The target was a protein-tyrosine kinase from Alistipes, and the sequence used may be only one domain of it.

Target sequence: MKTEGHINITEEPTGHRTVEVKNVENIWLTDFEIARLFDVFVVAVTSNIRAIYKSEALNKYDTHSIKTTPDGGFLELYNMEMIAALAFRLRSPQARAFRRWLTLRPQSKTILIRIPDAEDAERTTVS

The starting binder was a minibinder of 64 residues.

Starting design: NNIYIFLAIEFFEEDDSIFARVKVYISDSPKPVDLSSMKPKAEKIYTDPDEVFLIYLFVLRNSQ

The predicted pose of the binder on its target:
């Protein structure tokens, strides 16, 4: 059973870009790997990660991890939520293809929210 | 007295950016048949990419 996450974006001869994602819960990438995925400079990735944390759109506890290497070093890794948030900020054909892929099915959605009492209404900020 | 809120959420592209349009409807029924014939109580277009992404996450959580 393969447990590793996989993400790739390829351009077909027709001009369409195909997004492949497997085992999404196991996708953890370095800033260099994200830069390669979206075909942007690493500084664009690192600066936007910093901005996303500063805006509190995501937090580190949910999206960042550290992996130690056999030689005693470490890698900073980011999960799928951070990769997706970056796709909304980055400007590249790959980032555009990825966010189109993310929103392909829910282009239009109707969501029912039942209004509970006033105390519960204060806690409806969810993301 | 039951009040139901429906959010109609649409993602659309503008100038190589993705935006979200959110319409708010209020109803006395849990299953309105056709929201397109109703007047929304409120409407907002979100253009900030972090806000649009958070709306996207909200849609994912409420469609599962």

The structures and the binding verdicts below were all computed by structure prediction; none was measured.

The first candidate carried two neighboring mutations in the binder's helix, F53→S and L54→Y. In the starting design, F53 was buried against the target's L58, A84, A85 and F88, while L54 rested on the target's A57. The pair was expected to hurt badly, and the starting design remained the working design. The model no longer placed either new side chain reliably against the target. A likely reason is that serine, small and polar, could not fill the greasy pocket that the phenylalanine had occupied, though the tyrosine beside it may have contributed.

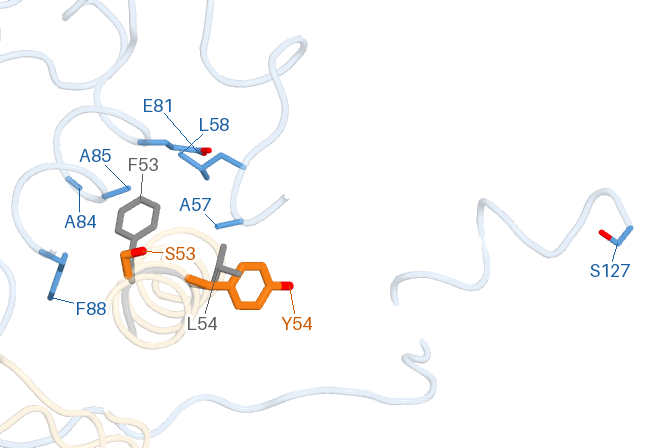
Close-up of F53→S and L54→Y, with the old side chains in gray, the new ones in orange and the target's residues, including A57, L58, A84, A85 and F88, in blue. These views use one predicted model apiece and draw its polar contacts as dashes; the text follows the consensus of the predictions, so the two can differ.

Next came P49→F and V52→W, also in the helix. P49, near its start, touched the target's F88 and R89, and V52 lay against F88 as well. This candidate was expected to be a far weaker binder than the working design, which was kept. Neither aromatic side chain settled into a dependable position. Both mutations put a much larger group close to F88, so crowding is a plausible cause, but the two were not tested apart.

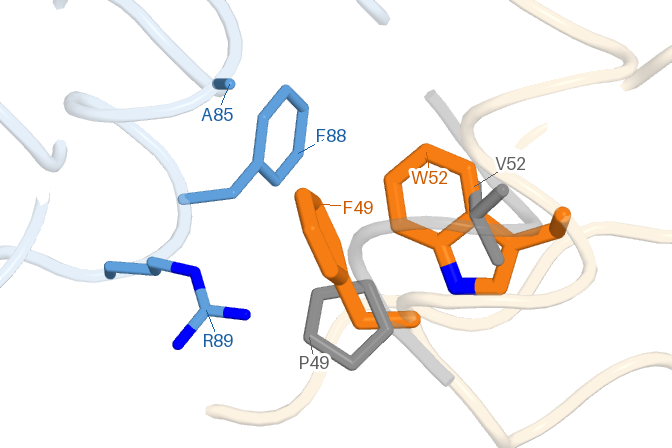
Close-up of P49→F and V52→W near the target's A85, F88 and R89.

The third candidate combined E10→N, in the binder's first strand, with D50→F, in the helix. E10 made only slight contact with the target's Q107 and S108. D50 did more: it formed a salt bridge with R89, a hydrogen bond with S55 and a contact with A57. By the model, the candidate was less likely to bind, and neither mutation was kept. N10 gained a hydrogen bond to the backbone of Q107, and F50 lay against I52, A57 and R89. But phenylalanine has no charge to offer R89, which probably cost more than the extra contact returned. Elsewhere, the binder's D16 lost its salt bridges with R91 and R99.

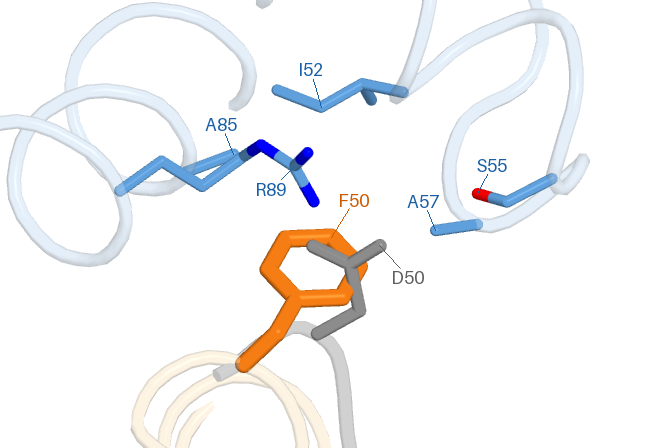
Close-up of D50→F with the target's I52, S55, A57, A85 and R89.

E10 was changed again in the next candidate, this time to alanine, together with P49→K. As before, E10 sat lightly by Q107 and S108, and P49 covered F88 and R89. The candidate underperformed the working design in silico, so the latter stood. A10 still touched S108, while K49 kept R89 but gave up F88. Placing a positive lysine beside a positive arginine is unfavorable, which may explain part of the decline. Farther along the helix, the binder's Y56 also lost its hydrogen bond to the backbone of L102.

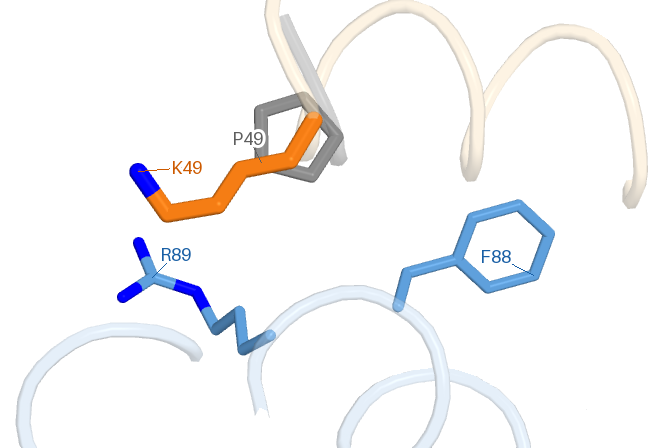
Close-up of P49→K beside the target's F88 and R89.

Another candidate made two conservative swaps, I18→V in the second strand and D50→E in the helix. I18 contacted the target's F88, R99 and T103, and D50 held R89, S55 and A57 as described. The modelled interface deteriorated markedly, and both mutations were dropped. The whole binder shifted in its pose. V18 touched R100 and T103 but no longer F88, and E50 kept the salt bridge with R89 while losing S55 and A57. Charge alone was evidently not enough at position 50; glutamate's extra length may have been a poor fit there, although valine's shorter side chain could equally have played a part.

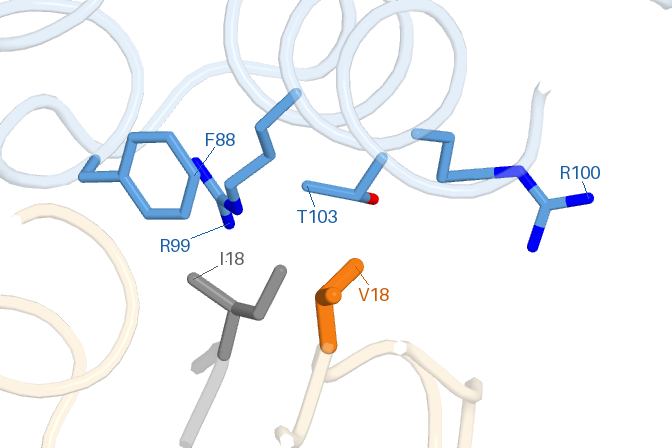
Close-up of I18→V with the target's F88, R99, R100 and T103.

The following candidate carried F6→M in the first strand and L54→I in the helix. F6 lay across the target's T110 and L112, and L54 against A57. The pair was predicted to bind far more weakly than the working design, which was retained. The model gave no trustworthy placement for either residue. Both replacements are still hydrophobic, so a simple loss of greasiness does not account for the result, and the contacts do not show which mutation mattered more.

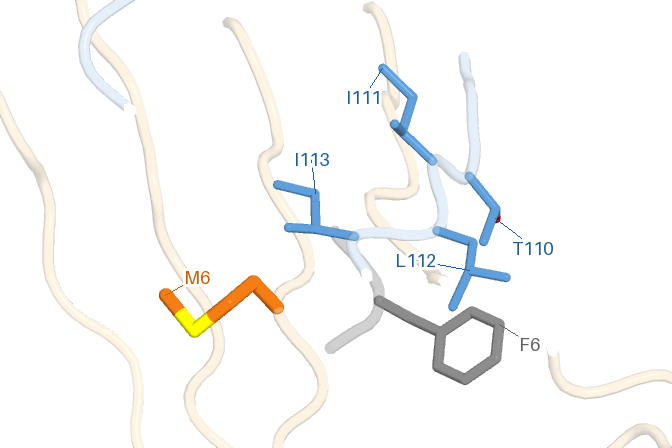
Close-up of F6→M, laid onto the earlier design's pose, near the target's T110, I111, L112 and I113.

Then F11→M was paired with D50→N. F11, in the first strand, touched T103 and shared a backbone-to-backbone hydrogen bond with Q107, while D50 made its usual contacts with R89, S55 and A57. The combination was much less likely to bind, by the model, and was not carried forward. Neither new side chain had a reliable position. Asparagine is close to aspartate in size but has no charge, so a lost salt bridge with R89 is a reasonable suspect. The loss of an aromatic ring at position 11 is another.

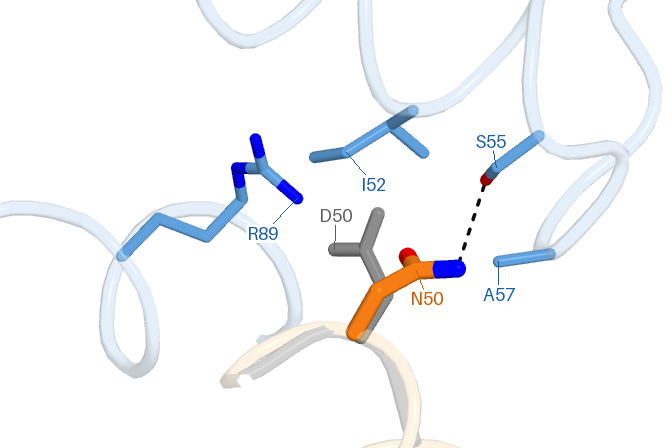
Close-up of D50→N with the target's I52, S55, A57 and R89.

Two helix positions changed in the next candidate, L54→N and R61→K. L54 covered A57, whereas R61 only grazed the target's E81. The candidate was expected to be a weaker binder, and the working design was left unchanged. N54 now made only marginal contact with A57, and K61 had no lasting contact at all. Since R61 had contributed little, the likelier cause was the swap of a greasy side chain for a polar one against A57.

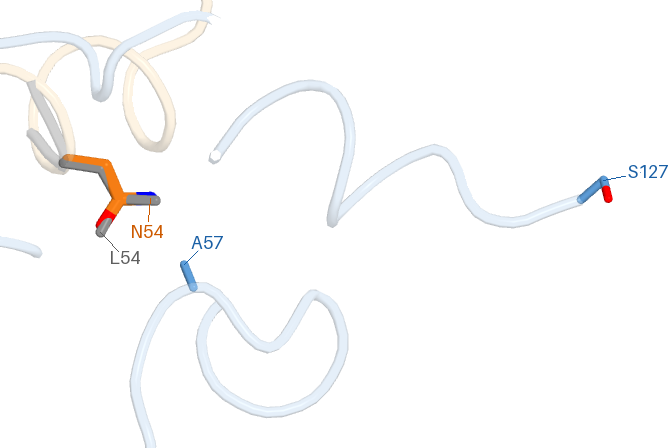
Close-up of L54→N near the target's A57 and S127.

L7→F came together with D50→S. L7, in the first strand, paired with I111 through the backbone and rested its side chain on I113; D50 was still the partner of R89, S55 and A57. In silico, this candidate underperformed, and the working design was kept. F7 preserved both of L7's contacts. S50 made a hydrogen bond with R89 but, being neutral, could not form a salt bridge, which is the more visible loss. D16 also let go of R91 and R99, so the decline cannot be assigned to position 50 alone.

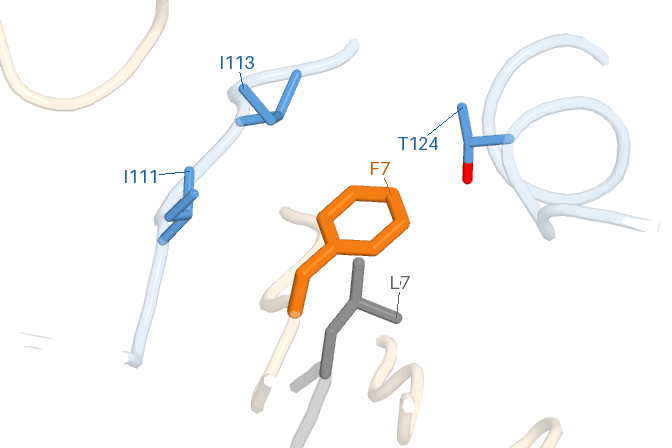
Close-up of L7→F with the target's I111, I113 and T124.

D50→F returned in another candidate, now alongside R61→Y. The starting contacts were those already met: D50 with R89, S55 and A57, and R61 lightly against E81. The modelled interface deteriorated, and neither mutation was adopted. Y61 gained a hydrogen bond with E81, but F50 touched only A57. The first strand also slid along its partner, so that I5 paired with I115 rather than I113. As before, the missing negative charge opposite R89 is the simplest explanation, though the shift in pose clouds it.

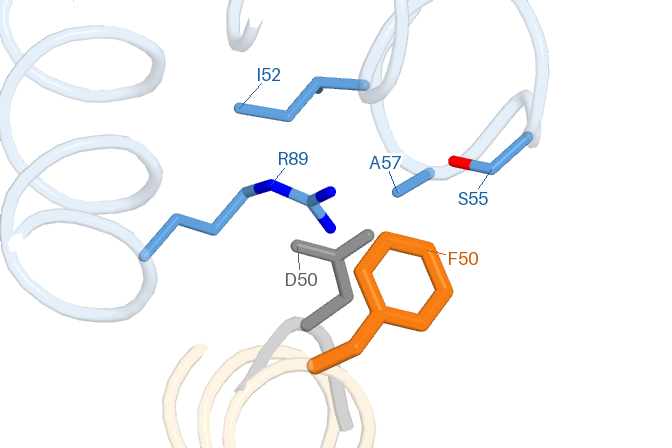
Close-up of D50→F beside the target's I52, S55, A57 and R89.

The next candidate joined N2→D, in the loop at the start of the binder, to I18→M in the second strand. N2 had no steady contact with the target, while I18 lay against F88, R99 and T103. Together they were expected to help, and the candidate became the new working design, with both mutations carried forward. D2 formed a salt bridge with the target's R114 and a hydrogen bond to the backbone of D117. M18 held the same three residues as before. The new opposite-charge pairing probably accounts for some of the gain, but methionine's share remains unknown.

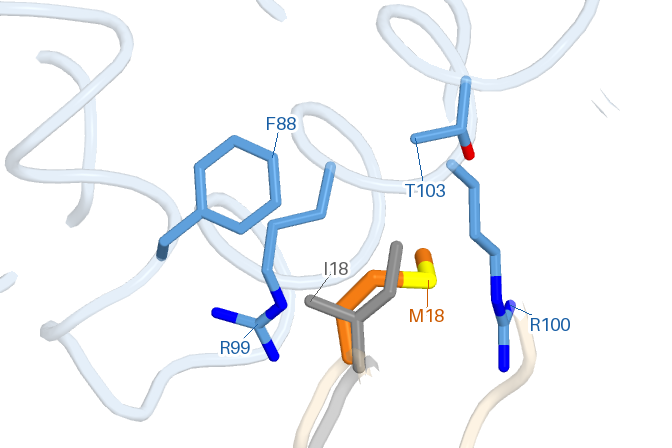
Close-up of I18→M with the target's F88, R99, R100 and T103.

On this new background, L7→H was combined with L54→Q. L7 still paired with I111 and covered I113, and L54 still covered A57. The result was a much weaker predicted binder, so the working design stayed put. The model could not place either new residue with assurance. Both mutations set a polar group where a greasy one had faced hydrophobic target residues, a likely source of the damage, though its division between the two is unresolved.

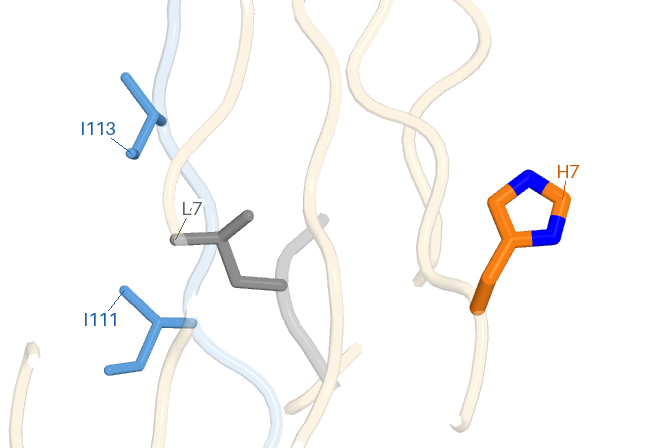
Close-up of L7→H, laid onto the earlier design's pose, with the target's I111 and I113.

F6→M was then tried again, this time with L57→K in the helix. F6 covered T110 and L112; L57 had no steady target contact. By the model, the candidate was about as likely to bind as the working design, which was kept. M6 held L112 but not T110, while K57 formed a salt bridge with the target's E81. One reading is that a gain in charge pairing offset a loss of aromatic contact, but the pair does not prove it.

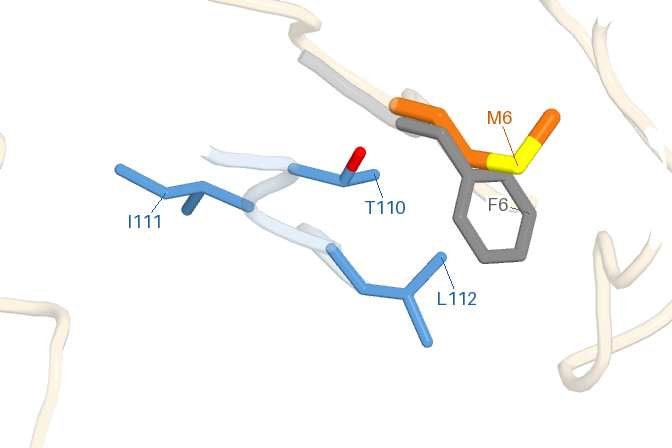
Close-up of F6→M with the target's T110, I111 and L112.

Another candidate changed N1→M, at the very start of the binder, and P49→V, at the start of the helix. N1 brushed against the target's D117 and A118, and P49 covered F88 and R89. The pair was expected to hurt badly and was discarded. Yet V49 kept both of proline's contacts, and M1 remained a light neighbor of D117 and A118, adding I115. The contacts therefore do not explain the size of the drop.

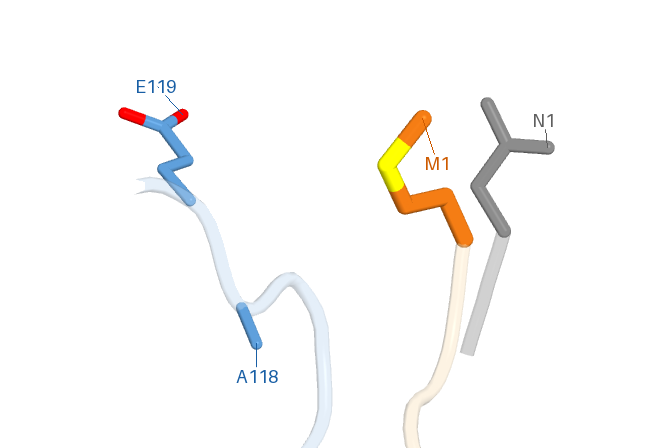
Close-up of N1→M near the target's A118 and E119.

Two lysines followed, S17→K in the second strand and L54→K in the helix. S17 sat lightly by R91, and L54 covered A57. This candidate was predicted to be a weaker binder, and the working design was unchanged. K54 still reached A57, and K17 lay near R91 and R99. Nearby, the binder's E13 exchanged its salt bridge with R100 for one with R99. Adding positive charge beside the target's arginines probably did not help, though the change at position 54 may also have counted.

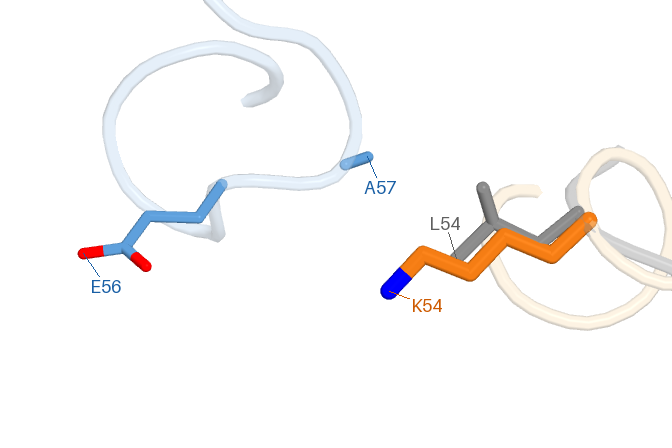
Close-up of L54→K with the target's E56 and A57.

V33→A, in a loop, and L60→I, in the helix, were tested together next. Neither original residue had a steady contact with the target. In silico, the candidate neither outperformed nor underperformed the working design to any real extent, and it was not adopted. A33 stayed clear of the target, and I60 only skimmed P106. Both swaps exchanged one hydrophobic residue for another away from the main contacts, which fits the flat result.

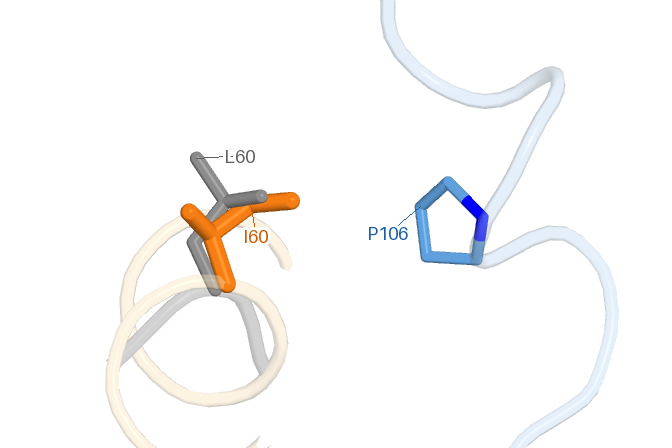
Close-up of L60→I near the target's P106.

A8→V, in the first strand, was then joined to L57→K. A8 made slight contact with K109 and T110, and L57 again lacked a steady partner. This candidate outperformed the working design in silico and replaced it, so both mutations were carried forward. V8 touched the target as lightly as alanine had, while K57 again formed a salt bridge with E81. That attraction between opposite charges is the clearest new feature, but valine may have helped too. F11 changed as well, trading its backbone hydrogen bond with Q107 for contact with K109.

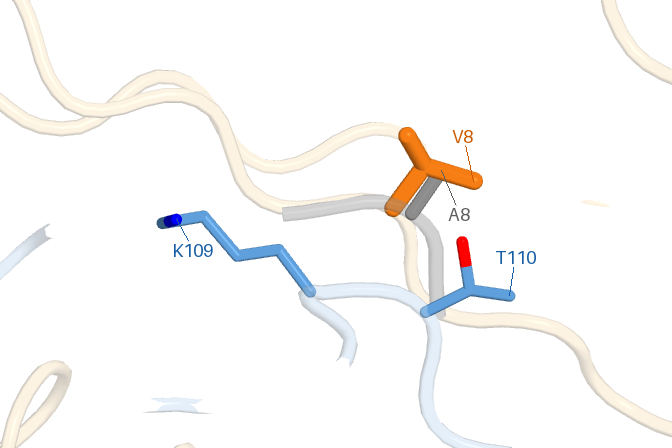
Close-up of A8→V with the target's K109 and T110.

The last candidate carried F11→I and Y56→D. F11 now lay against T103 and K109. Y56, in the helix, touched F88, L102, T103 and P106 and made a hydrogen bond to the backbone of L102. The pair was much less likely to bind, by the model, and the working design was kept. Neither replacement found a dependable place. Aspartate is small and charged, a poor stand-in for a tyrosine in largely hydrophobic surroundings, though losing the ring at position 11 may have added to the harm.

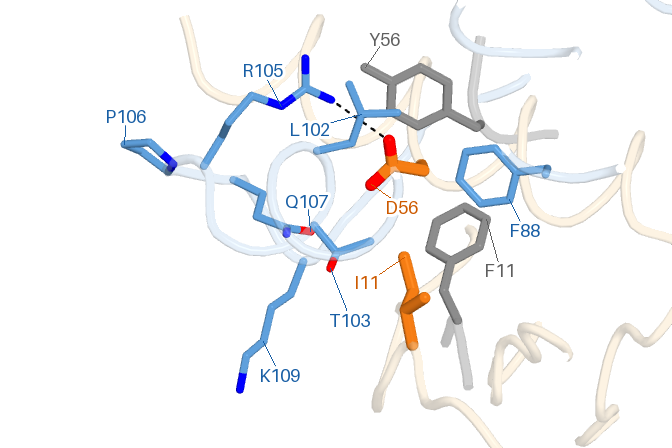
Close-up of Y56→D and F11→I with the target's F88, L102, T103, P106 and K109.

The best design overall was therefore the one carrying N2→D, A8→V, I18→M and L57→K, predicted to be a much stronger binder than the starting design.

Final design: NDIYIFLVIEFFEEDDSMFARVKVYISDSPKPVDLSSMKPKAEKIYTDPDEVFLIYKFVLRNSQ

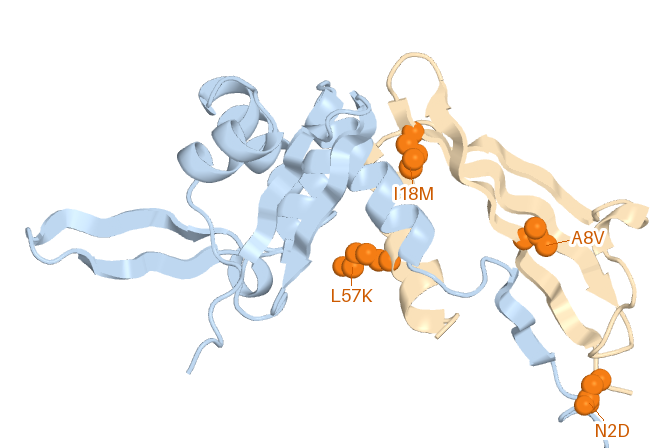
The whole final complex, with the target in pale blue, the binder in pale orange and the side chains that differ from the start as orange spheres.

What the predictions favored for this target was a binder with a greasy core and well-placed charges around it. The core came from the helix, where F53 and Y56 met the hydrophobic surface around F88, and from the first strand, which paired with the target's strand from K109 to I115. Aromatic side chains are the safer choice at 53 and 56, and a hydrophobic one at 7. F6 tolerated methionine in one pairing but not in another, and both replacements of F11 came in candidates that fared much worse. At 54, all five substitutes for leucine accompanied a decline, even the hydrophobic isoleucine, so leucine is best left alone. The same caution applies to P49.

Around that core, the target's arginines called for acidic partners. D50 opposite R89 appears to need both its charge and its length, since phenylalanine, asparagine, serine and glutamate all came with worse predictions, though always alongside another mutation. D2 suited R114, and E13 and D16 faced the cluster of R96, R99 and R100. The target's acidic E81 instead favored a lysine at 57. Position 18 accepted methionine, while valine came with a poorer result. The things to avoid are polar residues against the greasy patches, added positive charge beside the arginines, and bulky replacements near F88. Because the mutations were always made in pairs, these remain predicted preferences rather than proven rules.